Design review of a minibinder against the bacterial UPF0235 protein PYK22_02416

Target sequence: MIRFTERAGDLLFEVRVVPRAARSRIVGEQAGALRVQLAAPPVDGAANEELVRVLAEALGVSPSAIEIVRGEKSRVKQIRVRGFDGGEKLQRLAASNARR

Starting binder sequence: SKWRLTIEKEAPMTPEQKAKFDGALASMHQALSEVPDEKVEDTFDDFTGDMLDIFEADMYGFDMKFDKKKGVFTLEVKGQKVRFERID

Co-folded model of the target and the binder:
Amino acid sequence: MIRFTERAGDLLFEVRVVPRAARSRIVGEQAGALRVQLAAPPVDGAANEELVRVLAEALGVSPSAIEIVRGEKSRVKQIRVRGFDGGEKLQRLAASNARR
Amino acid sequence: SKWRLTIEKEAPMTPEQKAKFDGALASMHQALSEVPDEKVEDTFDDFTGDMLDIFEADMYGFDMKFDKKKGVFTLEVKGQKVRFERID
């Protein structure tokens, strides 16, 4: 299950990123974090921009609602989704996209 | 398809890392024998993620190459280097 926190109408959770993937995919859960492969090189903002795009599309929110609040240069990143109470949607994304 | 696994470099690991490494290699070898060709890249991307997690590598701490035409994949993470090569 994905660990998440709800704070003042925002949702906070962690992602684990695999850069340089053939295509961008949400691929399940790892140690309480959402596992995401990104078709982007691990250089200055490219992977982060792709991550925001992938999450926005999957969660059905504007990219502007998504902030990387910690771990901008790390594979493990903390994400805030402003004005979003979709913890159940987050869990469904992890489960429906799990490998195997 | 059939794939040959070669461990080209192996650095010291904790017993826990060694167990996960060996399990990941075995699972990957089996997965490659079962997946259709169009899912091979996804399968290697999944394996890469597993290796990064096992060895706690960062965004920059691995070297991955996949030559799709020759059917050769190599991955080096934290001194472990593995090669999968298509043989059929």

The site on PYK22_02416 is rich in arginine, and the 88-residue binder meets it mainly with the acidic face of helix 2. Salt bridges join binder Asp42 to target Arg23 and Arg25, binder Asp46 to target Arg25, binder Asp50 to target Arg35, and binder Asp53 to target Arg16 and Arg75. A binder loop after the helix lays Met59, Tyr60 and Phe62 over a patch that includes target Pro19, Arg20 and Pro42.

All structures and binding effects described here are predictions, and nothing has been measured. Each candidate makes one swap in the parent sequence, meaning the best binder up to that point, and is compared with it.

1. With binder Asp45 changed to His, predicted binding suffers. In the parent sequence, this helix 2 aspartate rests against target Ala21 and hydrogen-bonds to the backbone of target Ala22. The candidate has no reliable bound pose, so it is only an inference that a larger, mostly neutral ring suits this spot less well than a small acid.

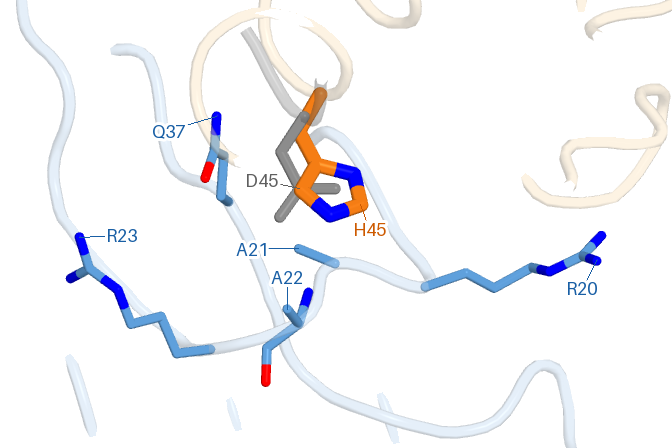
Binder Asp45 to His near target Arg20, Ala21, Ala22, Arg23 and Gln37, with the old side chain in gray, the new one in orange and target residues in blue. Dashes in these pictures mark polar contacts in a single prediction; the discussion ignores those that don't recur across predictions.

2. Binder Met64 to Ala, modelled against the target, gives essentially no change in affinity. The methionine, on strand 2, only grazes target Arg20, and alanine makes no lasting contact. The long nonpolar side chain apparently adds little, and the parent sequence stays as it is.

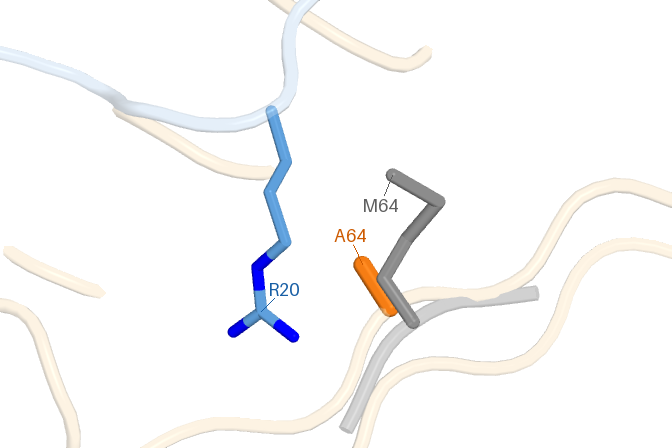
Binder Met64 to Ala, with target Arg20.

3. For the binder Asp45 to Val candidate, the computed affinity declines. Valine has no polar group to take over the hydrogen bond to the backbone of target Ala22, it removes a negative charge, and its branched shape is generally unfavorable in a helix. Any of these could matter, but the complex is too uncertain to show which.

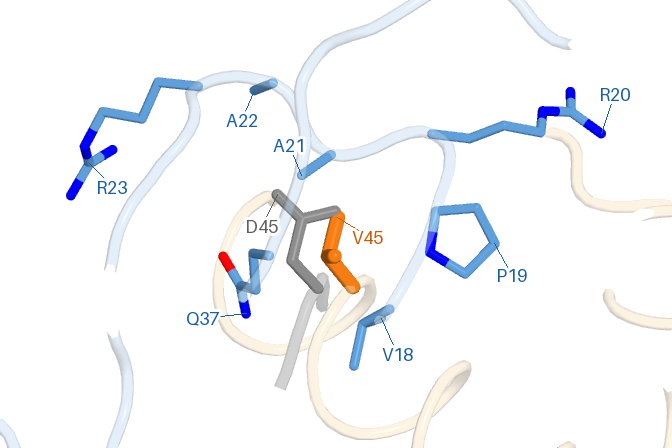
Binder Asp45 to Val, with target Val18 through Arg23 and Gln37.

4. Carrying binder Asp53 to Trp, the modelled complex appears far less stable than that of the parent sequence. Asp53, on helix 2, pairs with target Arg16 and Arg75. No dependable pose emerges with tryptophan, which cannot form salt bridges and may also be too bulky to fit among the arginines.

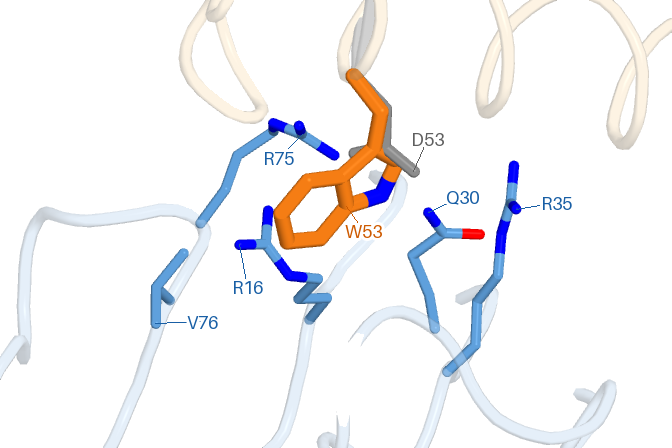
Binder Asp53 to Trp, laid onto the parent's pose, with target Arg16, Gln30, Arg35, Arg75 and Val76.

5. When binder Phe62 goes to Gln, binding is predicted to suffer. The phenylalanine reaches from the binder loop to lie against target Pro19 and Arg20. An aromatic ring is a good partner for proline and for the long arginine side chain, and flexible, polar glutamine probably covers them less well, though this candidate cannot be placed with confidence.

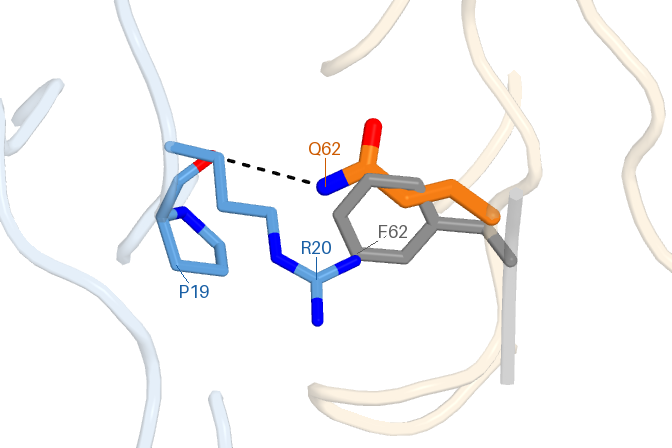
Binder Phe62 to Gln, with target Pro19 and Arg20.

6. Binder Glu41 to Tyr, assessed against the target, shows a large loss in predicted affinity. The glutamate, on helix 2, simply leans on target Ala22, and the tyrosine candidate yields no trustworthy pose. So modest a contact does not explain the size of the loss, although removing an acid that faces a basic surface may contribute.

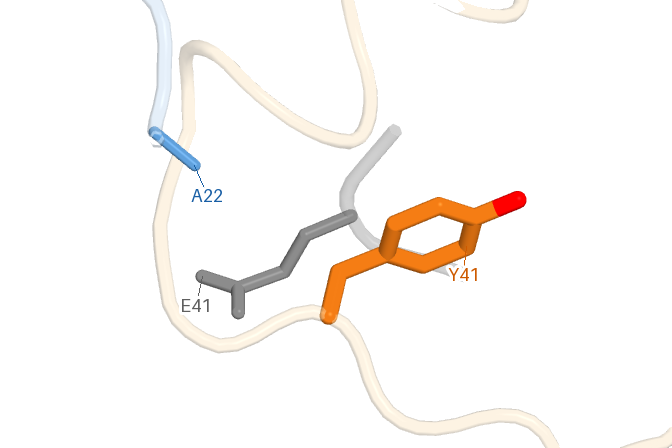
Binder Glu41 to Tyr, laid onto the parent's pose, with target Ala22.

7. For the binder Met64 to Lys candidate, the predicted affinity improves greatly. Where methionine only brushes target Arg20, lysine donates a hydrogen bond to that residue's backbone. Since alanine here makes no difference, the gain probably comes from what lysine adds, an amine at the end of a long side chain, rather than from the removal of methionine. Lys64 is carried forward in the new parent sequence.

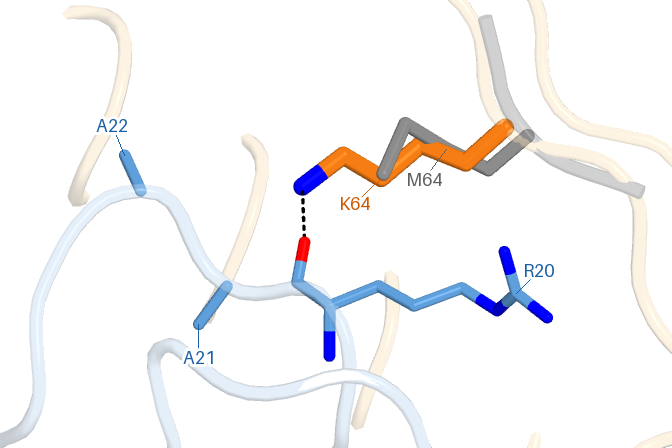
Binder Met64 to Lys, with target Arg20, Ala21 and Ala22.

8. With binder Ala57 changed to Ile, the computed complex appears about as stable as that of the parent sequence. This loop residue hydrogen-bonds to target Arg75 through its own backbone, and isoleucine keeps that bond. Nearby, binder Tyr60 gains contact with target Pro19 and Arg20 while binder Met59 leaves target Pro42, with no evident net benefit. The swap is not kept.

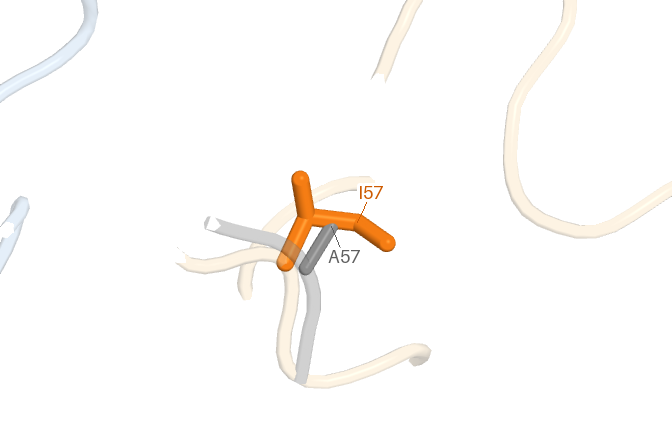
Binder Ala57 to Ile, with no target residue close enough to draw.

9. In the case of binder Leu52 to Pro, predicted binding suffers badly. The leucine sits in helix 2 and presses against target Arg75. Proline gives up that side chain and lacks the backbone hydrogen that a helix relies on, so it may distort the stretch bearing binder Asp50 and Asp53. There is no reliable pose to confirm this.

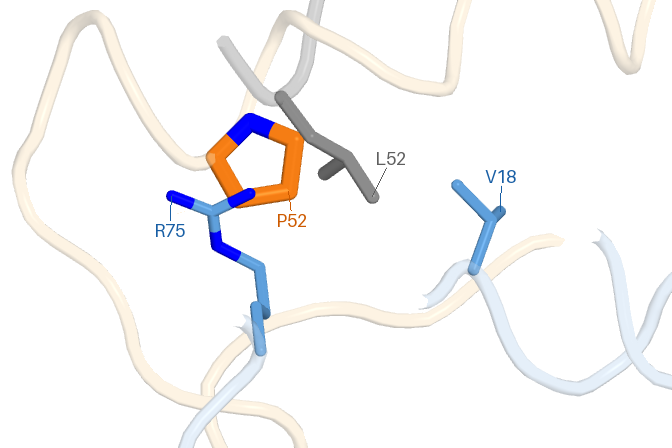
Binder Leu52 to Pro, with target Val18 and Arg75.

10. Binder Tyr60 to Trp, modelled with the target, brings no real change in affinity. Either ring lies against target Pro42, which suggests that this loop position accepts different aromatic surfaces. Elsewhere, binder Lys39 comes close to the like charge of target Arg23, and binder Asp46 loses touch with target Arg99. The parent sequence keeps its tyrosine.

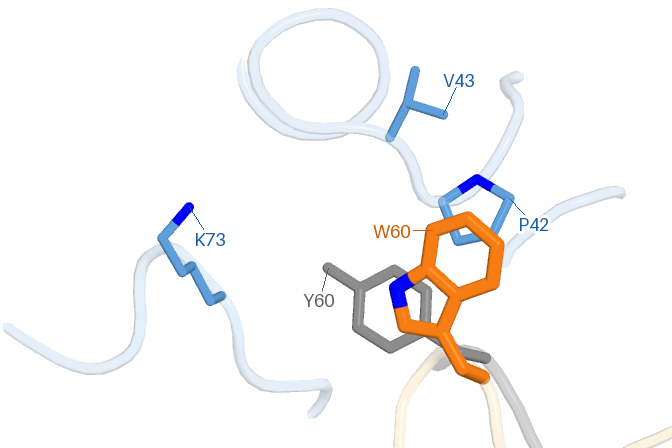
Binder Tyr60 to Trp, with target Pro42, Val43 and Lys73.

11. For the binder Ala57 to Ser candidate, the expected affinity holds steady. The backbone hydrogen bond to target Arg75 again survives. Alanine, isoleucine and serine differ in size and polarity yet perform alike, as one might expect where the main chain makes the contact. Ala57 stays.

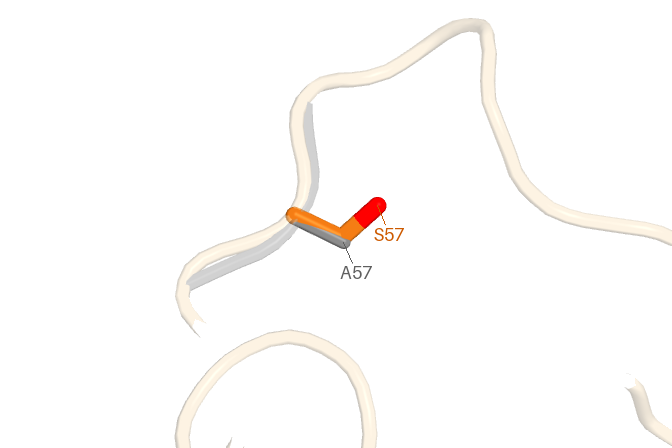
Binder Ala57 to Ser, with no target residue near enough to show.

12. Carrying binder Asp45 to His, this time alongside Lys64, the modelled complex appears far less stable than that of the parent sequence. Histidine keeps the contact with target Ala21 and the hydrogen bond to the Ala22 backbone, and adds packing against target Ala22 and Gln37. The backbone of binder Asp46 gains a hydrogen bond to target Arg35, while binder Met59 loses target Pro42. These contacts do not account for the decline, and the missing negative charge is a plausible cause.

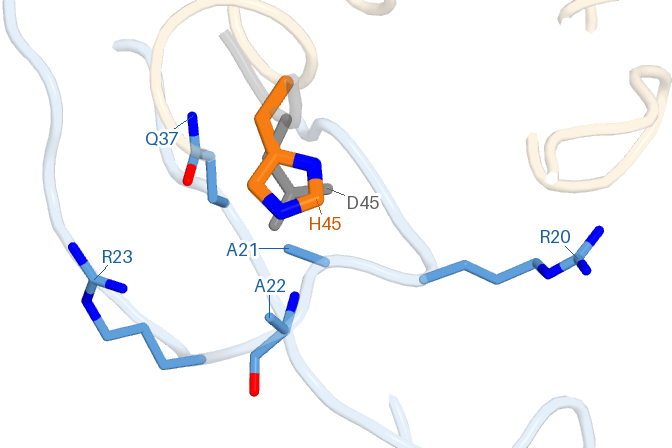
Binder Asp45 to His, with target Arg20, Ala21, Ala22, Arg23 and Gln37.

13. When binder Met28 goes to His, predicted binding improves. This position is on helix 1, and neither residue makes a persistent contact with the target. The differences appear in the binder loop, where Tyr60 gains target Pro19 and Arg20, and Met59 gives up target Pro42 and Ser74. The effect may be indirect, but a similar rearrangement brings no gain in candidate 8, so the contacts leave it unexplained. His28 joins Lys64 in the parent sequence.

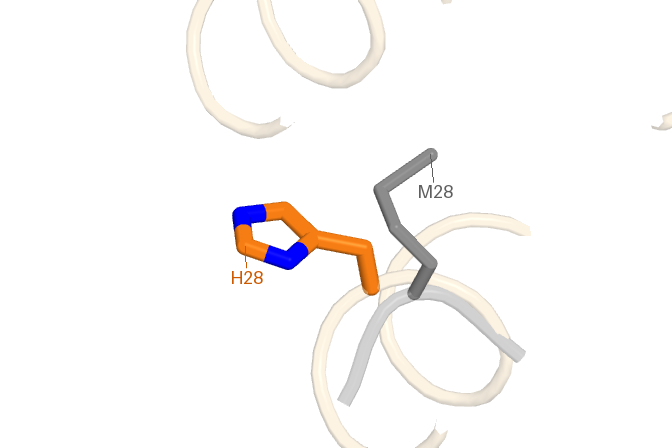
Binder Met28 to His, with no target residue close enough to draw.

14. Binder Asp50 to Gly, assessed against the target, shows a large loss in computed affinity. The salt bridge from this helix 2 position to target Arg35 shrinks to a glancing contact, and binder Thr48 loses the packing against target Val18 that it has in the parent sequence. The lost charge pair is the likeliest reason, and glycine may also loosen the helix.

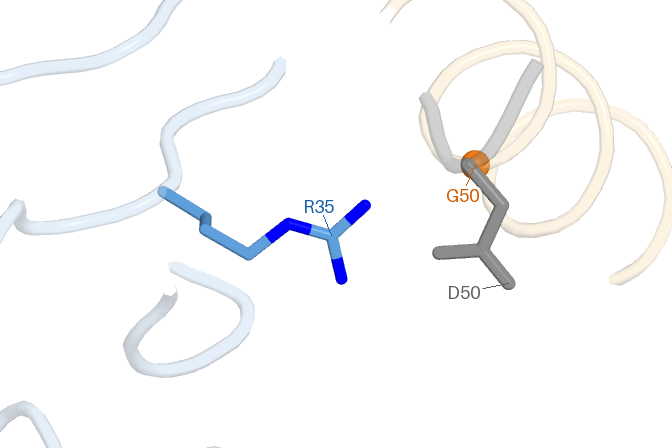
Binder Asp50 to Gly, with target Arg35.

15. For the binder Asp53 to Glu candidate, the predicted affinity is about unchanged. In the current parent sequence, Asp53 pairs with target Arg35 as well as Arg16 and Arg75. Glutamate, one carbon longer, keeps the bridges to Arg16 and Arg75, drops the one to Arg35 and rests against target Gln30. Charge appears to matter more here than exact length, and Asp53 is retained.

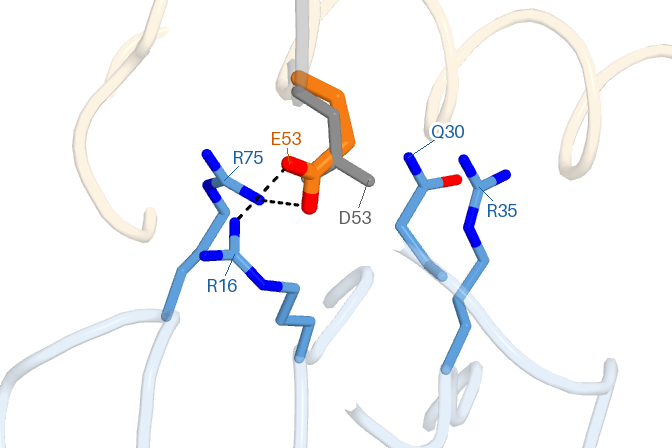
Binder Asp53 to Glu, with target Arg16, Gln30, Arg35 and Arg75.

16. With binder Asp45 changed to Asn, the computed complex appears much less stable than that of the parent sequence. The binder shifts, and the asparagine leaves target Ala21 and Ala22 to lie against target Val18 and Gln37, hydrogen-bonding to the latter. Binder Asp42 no longer packs against target Arg25, and binder Asp46 loses both its salt bridge to Arg25 and its hydrogen bond to Gln37. New contacts from binder Met59 to target Ser74 and from binder Tyr60 to target Lys73 do not compensate. Asparagine is nearly the size of aspartate but neutral, which points to charge as the feature that histidine, valine and asparagine all fail to supply.

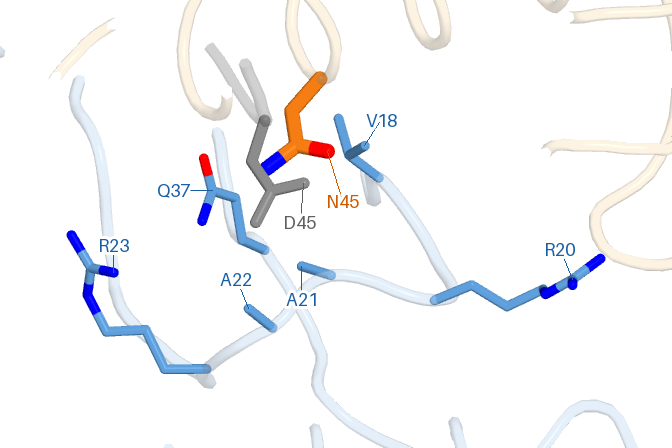
Binder Asp45 to Asn, with target Val18, Arg20 through Arg23 and Gln37.

17. In the case of binder Asp53 to Pro, binding is predicted to suffer severely. Proline still touches target Arg75, but the salt bridges to target Arg16, Arg35 and Arg75 are gone. Binder Leu52 also loses its backbone hydrogen bond to Arg75, and binder Tyr60 comes away from target Pro19 and Arg20. Hydrogen bonds appear from binder His28 to target Arg99, and from the backbones of binder Asp42 and Asp45 to target Arg25 and Gln37 respectively. Taken with tryptophan and glutamate, this suggests that position 53 needs an acid, and proline may add helix strain.

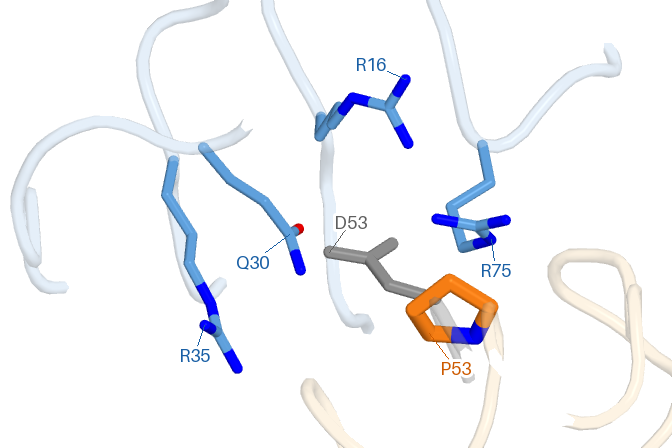
Binder Asp53 to Pro, with target Arg16, Gln30, Arg35 and Arg75.

18. Binder Asp50 to Lys, modelled against the target, gives a large loss in affinity. Lysine only skims target Arg35, putting a like charge where the salt bridge was, and binder Thr48 again loses target Val18. Unlike glycine, lysine is comfortable in a helix, so the missing acid is the simplest explanation for both results. The parent sequence is unchanged.

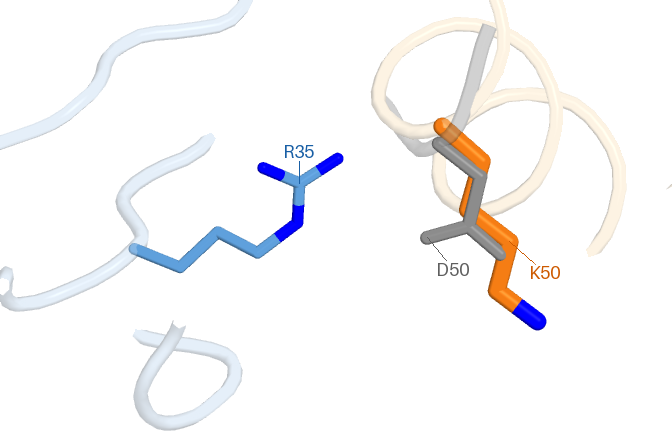
Binder Asp50 to Lys, with target Arg35.

The best design overall is candidate 13, which carries Met64 to Lys and Met28 to His. It is predicted to bind far better than the starting binder, and its interface is modelled with confidence.

Final binder sequence: SKWRLTIEKEAPMTPEQKAKFDGALASHHQALSEVPDEKVEDTFDDFTGDMLDIFEADMYGFDKKFDKKKGVFTLEVKGQKVRFERID

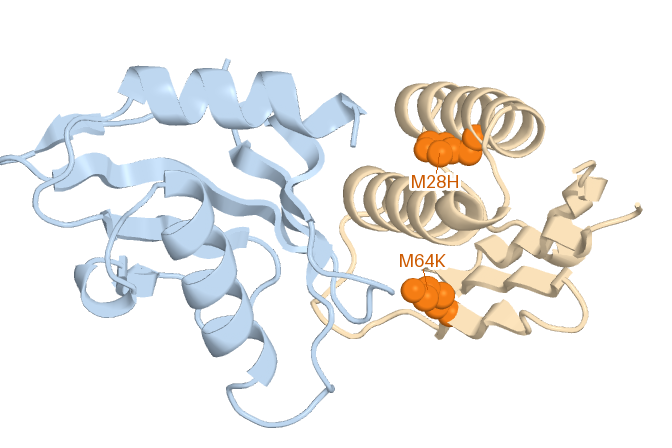
The whole final complex, with the target in pale blue, the binder in pale orange and the side chains of binder His28 and Lys64 as orange spheres.

Against this target, the predictions favor an intact, acidic helix 2 facing the arginines. Binder position 50 does best with its aspartate opposite target Arg35, and position 53 takes either aspartate or glutamate opposite target Arg16 and Arg75. Binder position 45 prefers aspartate to every replacement tried, even though it shows no salt bridge, and position 41 prefers glutamate to tyrosine. Binder Asp42 and Asp46 pair with target Arg23 and Arg25 respectively, but no swap tests them.

Beyond the helix, the predictions favor phenylalanine at binder position 62, over target Pro19 and Arg20, and lysine at binder position 64, reaching the Arg20 backbone. Histidine at binder position 28 helps for reasons that remain unclear. There is latitude at binder position 60, where tyrosine or tryptophan covers target Pro42, and at position 57, which makes its contact through the backbone. The swaps to avoid are those that remove or reverse the interface charges of helix 2, put proline into that helix, or trade the ring of binder Phe62 for a polar side chain such as glutamine.